User: How does this starting nanobody sit on its target, a Lon proteolytic domain-containing protein from Chlorellaceae?

Nanobody: EVQLVESGGGLVQAGGSLRLFCAASGFTLSDYYVAWLRQAPGKRREWVALIDTDGFTDYADSVKDRFTISRDNAKNTVSLQMNSLKPEDTAIYFCARYSPGYGWLWGQGTQVTVSS

Target: MPAGGVPKDGPSAGVTLAVALVSLFTGRCVRADTALTGELTLRGLVLPVGGVKEKVLAAKAAGMRQVILPSRNLKDVEMELTEEEKMGIILTPAERLDQVLRAAFDPPIGLIPAEVGYPVARL

Predicted starting complex, target first:
């Protein structure tokens, strides 16, 4: 393999879709006050997205208490939103799917060992 | 008390180097998303570099390949190595950690001045 290194990821799903599938297969509800954004690789990494300001403001307008967003998008929120715009909403950064799942469900989902990876194998 | 203290700022000629340090007390810095931000006079605060809890790093395009963020867990510090400094890098540099629900905890900042 001339390129070596990182294997090519196949089709990815958004964080929202992945969490919805986990919710369906575990029978557990996502927290009603929580919005999610981000793209997810097949290896379970959460990638940054565009338009994060608009997504945070929309979630706030919809009455959400928490937005789970890519950790790499926190800089965009700090640069793009005022303190008033950030009031009343908890921004929860995530780099990996397991972090998303811990924040999106109450109690947190622990369907895989925390040290080895992502929960979809038990679905 | 929980706080962050920046150090290492100063006056340096263009092309020079400077290393900033961010020391945490009252908490374990490696448990948090940590960033360096900067603010030049009359300008909006902008991000410079970040390091997450797993050690992933990222940089603003304007400083990429010139600045390096790193963490020393034994000393409970994060540092920013700044090479090939330019006058436009002149700013107050802040270290910050992020805590969901509480937002950013800021240090007081350290002044970096790059002369031509």
């Amino acid at each position: 393999m001339p390129a070596g290194g990182v294997p090519k990821d196949g089709p990815s799903a958004g964080v929202t879709l992945a969490v919805a599938l986990v919710s369906l297969f575990t029978g557990r509800c996502v927290r009603a006050d929580t919005a999610l954004t981000g793209e997810l690789t097949l290896r379970g990494l959460v990638l940054p997205v565009g338009g994060v300001k608009e997504k945070v403001l929309a979630a706030k307008a919809a009455g959400m208490r928490q937005v789970i967003l890519p950790s790499r998008n926190l800089k965009d929120v700090e640069m793009e939103l005022t303190e008033e715009e950030k009031m009343g909403i908890i921004l929860t950064p995530a780099e990996r799917l397991d972090q998303v799942l811990r924040a999106a469900f109450d109690p947190p989902i622990g369907l895989i060992p925390a040290e080895v990876g992502y929960p979809v194998a038990r679905l | 008390e929980v706080q962050l203290v920046e150090s290492g700022g100063g006056l340096v000629q263009a092309g020079g180097s400077l290393r900033l340090f961010c020391a945490a007390s009252g908490f374990t810095l490696s448990d948090y998303y940590v960033a360096w931000l900067r603010q030049a006079p009359g300008k909006r605060r902008e991000w410079v570099a970040l390091i997450d809890t797993d050690g992933f790093t990222d940089y603003a395009d304007s400083v990429k390949d010139r600045f390096t963020i790193s963490r020393d867990n034994a000393k409970n510090t994060v540092s920013l190595q700044m090479n090939s400094l330019k006058p436009e890098d002149t700013a107050i540099y802040f270290c910050a950690r992020y805590s969901p629900g509480y937002g950013w905890l800021w240090g007081q900042g350290t002044q970096v001045t790059v002369s031509s």

Expert: Its CDR3 covers target L74, L91 and P93, CDR2 faces target R72, E95 and R96, and framework W47 rests against the target helix bearing K75 and M79. All structures and binding outcomes here are predicted, not measured. Numbering is sequential along each chain, and residues are the nanobody's unless marked as target.

User: What does D52S/D54Y do?

Expert: Both CDR2 aspartates lie near the like-charged target E95, and D54 forms a salt bridge with target R96. The mutant ranks lower than the start. It cannot be placed reliably, so the contacts offer no explanation.

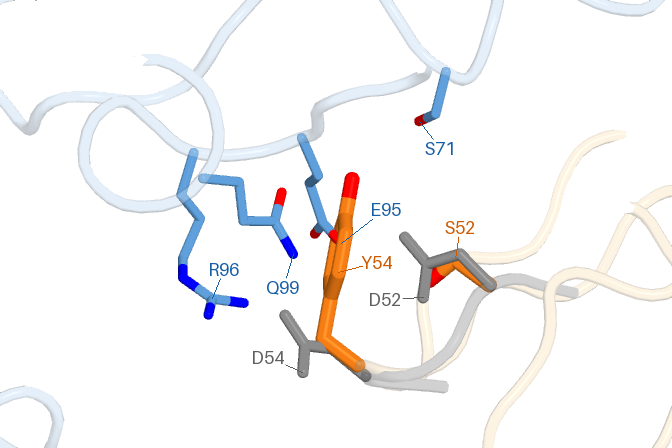
D52S/D54Y is overlaid on the earlier pose, with old side chains gray, new ones orange and target residues, including E95 and R96, blue. Dashes in these pictures mark polar contacts in a single prediction; the discussion ignores those that don't recur across predictions.

User: And T53K/F56A/Y98R?

Expert: T53 grazes target Q99, F56 leans on target R72, and Y98 covers target L74, L91 and P93, hydrogen-bonding to the L91 backbone. Predicted affinity decreases. No dependable pose emerges, perhaps because arginine suits that hydrophobic patch poorly.

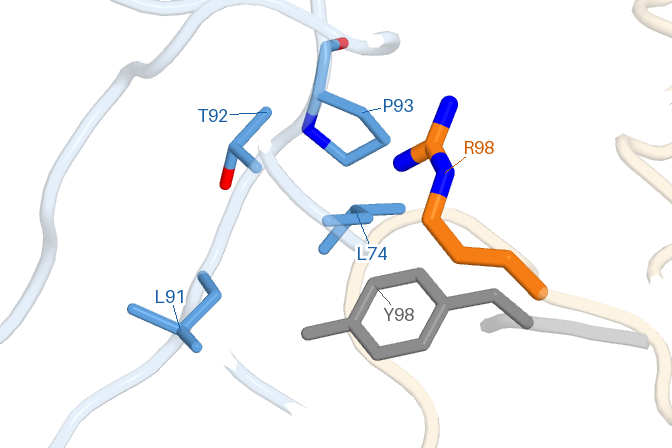
Y98R is shown on the earlier pose beside target L74, L91 and P93.

User: What about Y98F/G101M?

Expert: In CDR3, Y98 bonds to the target L91 backbone and G101 brushes target I90. This pair is inferior by the score, so the start remains the running best. Its placement is uncertain, and either the missing hydroxyl or methionine's bulk could be responsible.

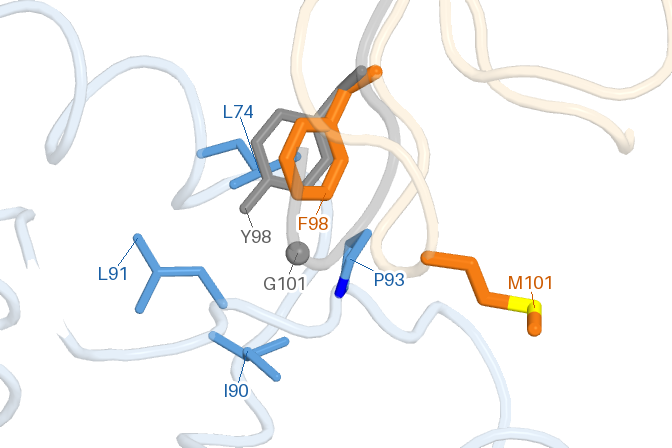
Y98F/G101M is laid onto the earlier pose near target I90 and L91.

User: How does L50Q/D54S fare?

Expert: In CDR2, L50 has no stable contact, while D54 lies near target E95 and R96. The mutant ranks higher and becomes the running best. Q50 skims target S71, R72 and K75, the T53 and S54 backbones hydrogen-bond to target E95, and D52 bonds to target S71. Removing a negative charge may let the loop approach that glutamate.

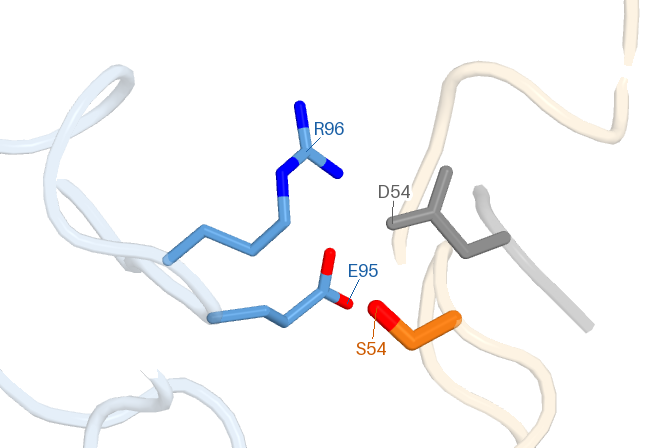
D54S appears beside target E95 and R96.

User: What happens with D52N/D58Q?

Expert: D52 touches target S71 and E95, and D58, also in CDR2, pairs with target K75. Predicted affinity is far lower. There is no trustworthy pose, though neutralizing D58 would remove a salt bridge, and D52N may also contribute.

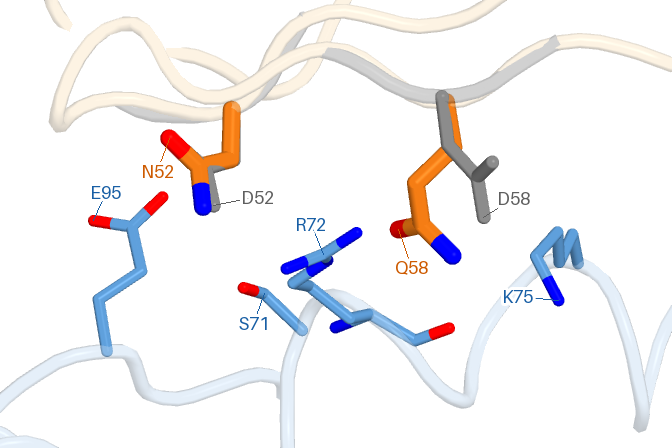
D52N/D58Q is superimposed on the earlier pose with target S71, K75 and E95.

User: And Y33V/F56Y/S99A?

Expert: Y33 in CDR1 contacts target L74, F56 now only grazes target R72, and S99 in CDR3 has no steady partner. The set is predicted to be beneficial and is carried forward. V33 fits against target L74 and P93, Y56 hydrogen-bonds to target R72, and T53 bonds to target Q99, while A99 stays unengaged. Both the compact valine and the added hydroxyl may help.

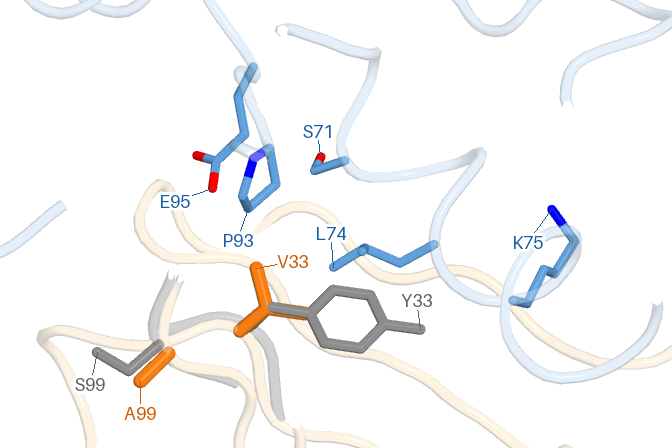
Y33V and S99A are shown with target L74 and P93.

User: What does D52L/Y98N change?

Expert: D52 abuts target E95, and Y98 still covers the hydrophobic patch. The mutant is predicted to be roughly neutral and is not kept. L52 contacts target S71, R72 and E95, while the shorter N98 retains target L74 and P93 but loses L91. Gains and losses may cancel.

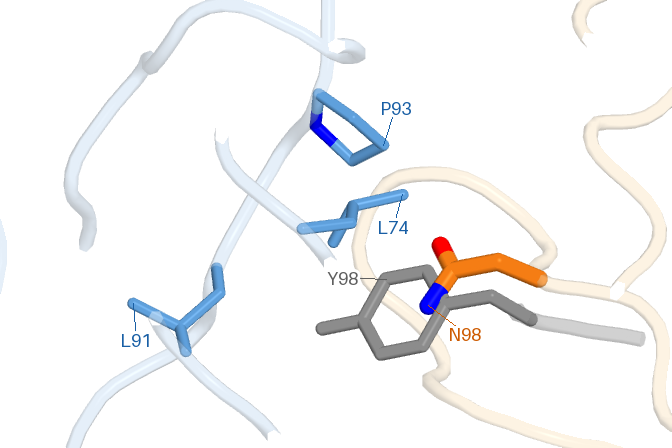
Y98N is drawn with target L74, L91 and P93.

User: How about T53R/Y102Q?

Expert: T53 hydrogen-bonds to target E95 and Q99, while Y102 in CDR3 makes no lasting contact. Predicted affinity increases, giving a new running best. R53 forms a salt bridge with target E95 and bonds to the target P93 backbone, although S54 loses its bonds to that glutamate. Q102 stays unengaged, so charge pairing is the likelier cause, though it is not isolated.

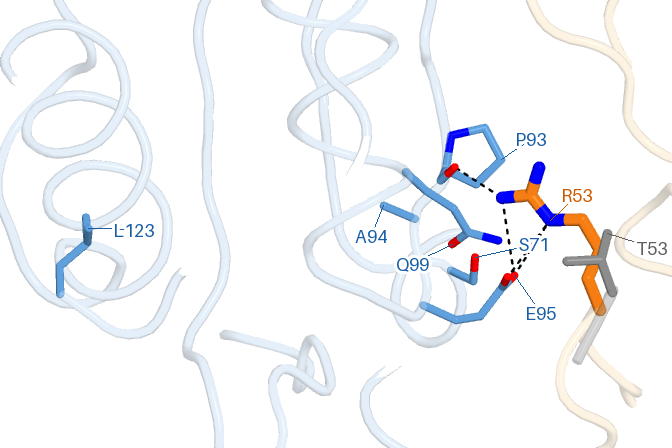
T53R appears with target P93, E95 and Q99.

User: And D52N/P100D?

Expert: D52 lies against target E95, and P100 in CDR3 against target T92. This mutant ranks far lower. N52 keeps its contact, but D100 only skims target T92 and P93, and V33 loses target P93. Replacing a rigid, nonpolar proline with a charge may loosen CDR3, though D52N could share the cost.

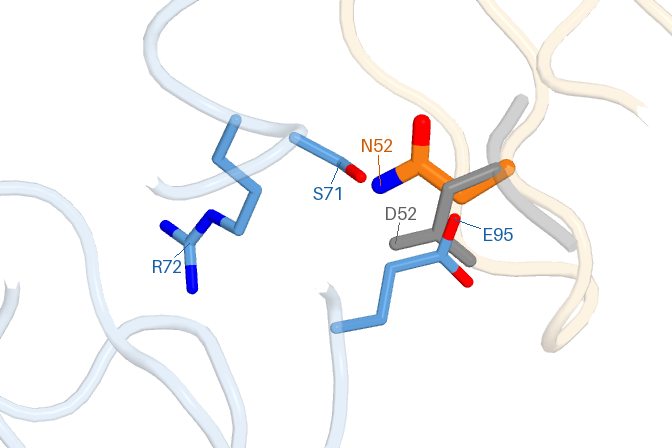
D52N is shown near target S71, R72 and E95.

User: What comes of R53K/Y56L/Y98M?

Expert: R53 engages target E95 and P93, Y56 meets target R72, and Y98 spans target L74, L91 and P93. The set is predicted to be strongly deleterious. No convincing pose results. Lysine keeps the charge but offers fewer hydrogen bonds, and losing both aromatic rings probably costs packing.

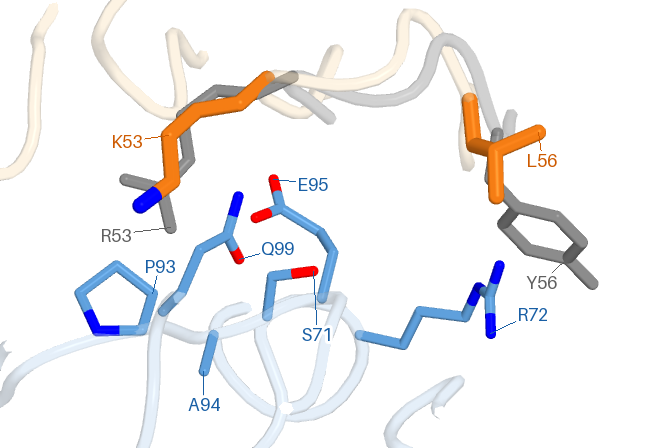
R53K and Y56L are drawn with target R72, P93 and E95.

User: What about D52I/S54R?

Expert: Both D52 and S54 rest against target E95. Predicted affinity decreases sharply. The binding mode is unresolved, but arginine might crowd the loop or be repelled by target R96.

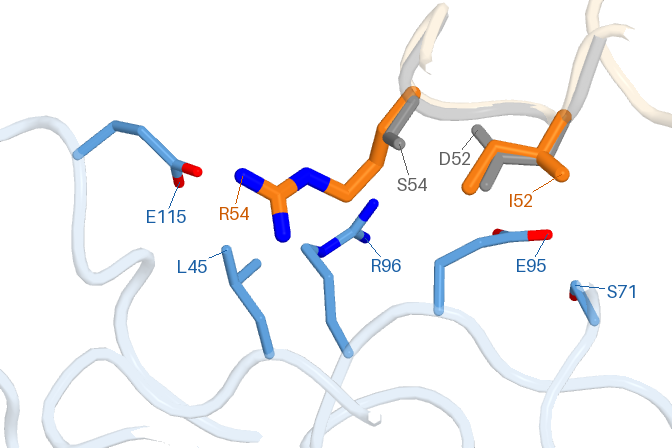
D52I/S54R is placed on the earlier pose near target E95 and R96.

User: And D52Q/S54A at the same positions?

Expert: The same contacts with target E95 are at stake. The mutant is far inferior by the score. It also lacks a reliable pose, and since alanine is small, bulk at 54 cannot explain both results.

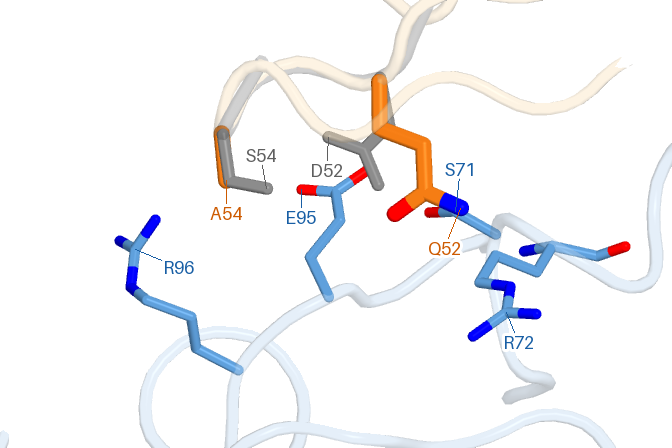
D52Q/S54A is overlaid on the earlier pose beside target S71 and E95.

User: How does V33L/S54G/D58G do?

Expert: V33 touches target L74 and P93, S54 meets target E95, and D58 forms salt bridges with target R72 and K75. Predicted affinity is much lower. The pose shifts, L33 keeps only target L74, and neither glycine holds a contact. The lost salt bridges plausibly matter, although leucine may also fit poorly.

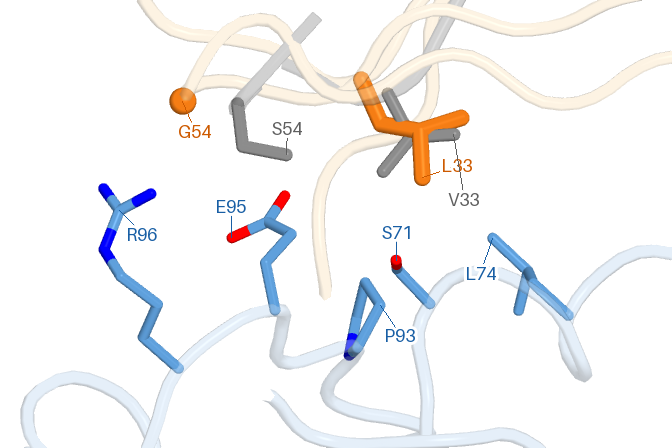
V33L and S54G appear with target L74, P93 and E95.

User: What does G101Y/W104S do?

Expert: In CDR3, G101 brushes target I90, while W104 contacts target L74 and hydrogen-bonds to target E78. The mutant is superior by the score and becomes the running best. Y101 lies against target R31, Q66 and A103 and bonds to the backbones of target R102, A103 and F105, while framework R45 pairs with target E83. These gains apparently outweigh S104 making no steady contact and Y98 losing target L91.

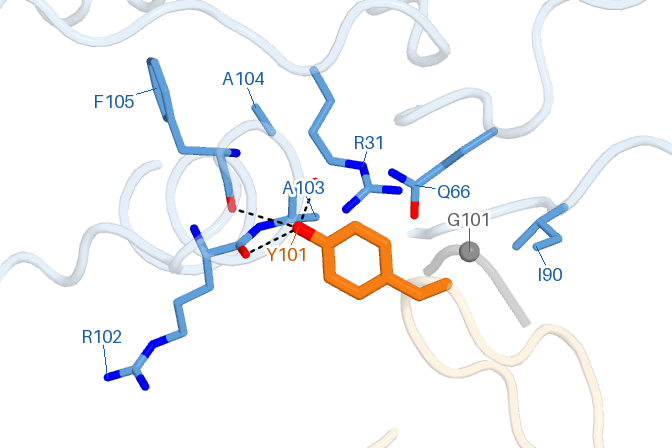
G101Y is shown near target R31, Q66 and A103, with the old binder laid onto the new pose.

User: And V33Y/R53S/Y101G?

Expert: V33 touches target P93, R53 pairs with target E95, and Y101 occupies the site around target A103. The mutant ranks far lower. Y33 meets target S71 and P93, but S53 keeps only a bond to target Q99, and G101 only a backbone bond to target Q66. Losing the salt bridge and ring contacts probably contributes.

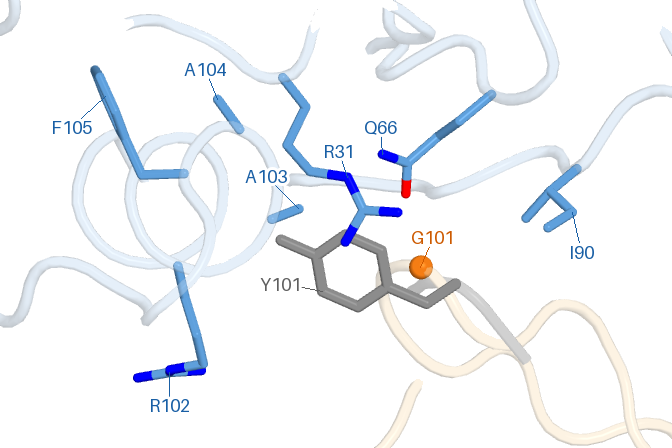
Y101G is drawn beside target R31, Q66 and A103.

User: What about V33Y/Q50L?

Expert: V33 rests on target P93, while Q50 bonds to the target S71 backbone and contacts target L74. The pair is predicted to be strongly deleterious. Y33 touches target S71, L74 and P93, but L50 disengages and W47 loses target E78. Leucine cannot supply glutamine's hydrogen bond, and tyrosine's bulk may disturb its neighbours.

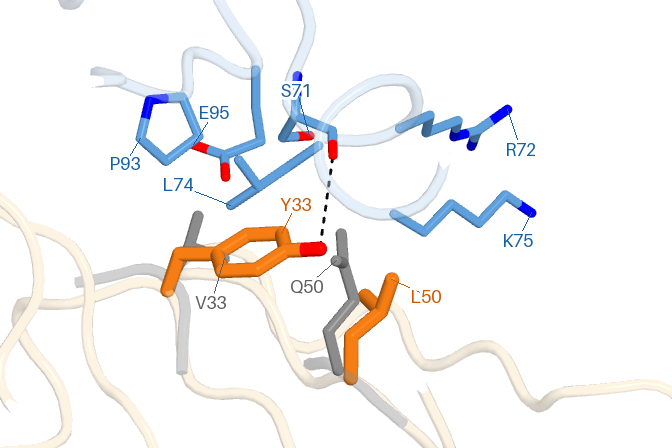
V33Y/Q50L appears with target S71, L74 and P93.

User: Which design is best overall?

Expert: The one carrying Y33V/L50Q/T53R/D54S/F56Y/S99A/G101Y/Y102Q/W104S ranks far higher than the start and has a confidently predicted interface.

Its sequence is: EVQLVESGGGLVQAGGSLRLFCAASGFTLSDYVVAWLRQAPGKRREWVAQIDRSGYTDYADSVKDRFTISRDNAKNTVSLQMNSLKPEDTAIYFCARYAPYQGSLWGQGTQVTVSS

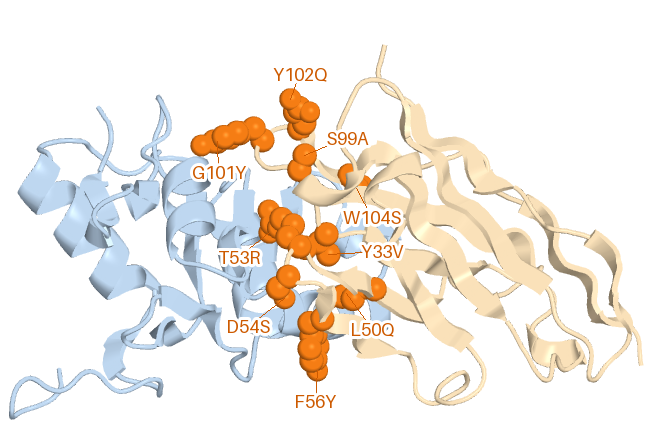
The final complex shows the target in pale blue and the binder in pale orange, with mutated side chains as orange spheres.

User: What does this target want from a binder?

Expert: The predictions favor complementary charges in CDR2, with arginine at 53 for target E95 and aspartate at 58 for target K75. They also favor glutamine at 50 for the target S71 backbone, serine at 54 and a compact valine at 33. Aromatic rings carry much of the packing: W47 on the target helix, Y56 on target R72, Y98 on target L74 and P93, and Y101 around target A103, with P100 against target T92.

They disfavor bulky residues at 33 or 54, a charge at 98 or 100, and neutralizing D58. D52 is safest kept despite its acidic neighbour, since no mutant replacing it ranks higher. Because the mutations always come in groups, each single-position preference remains an inference.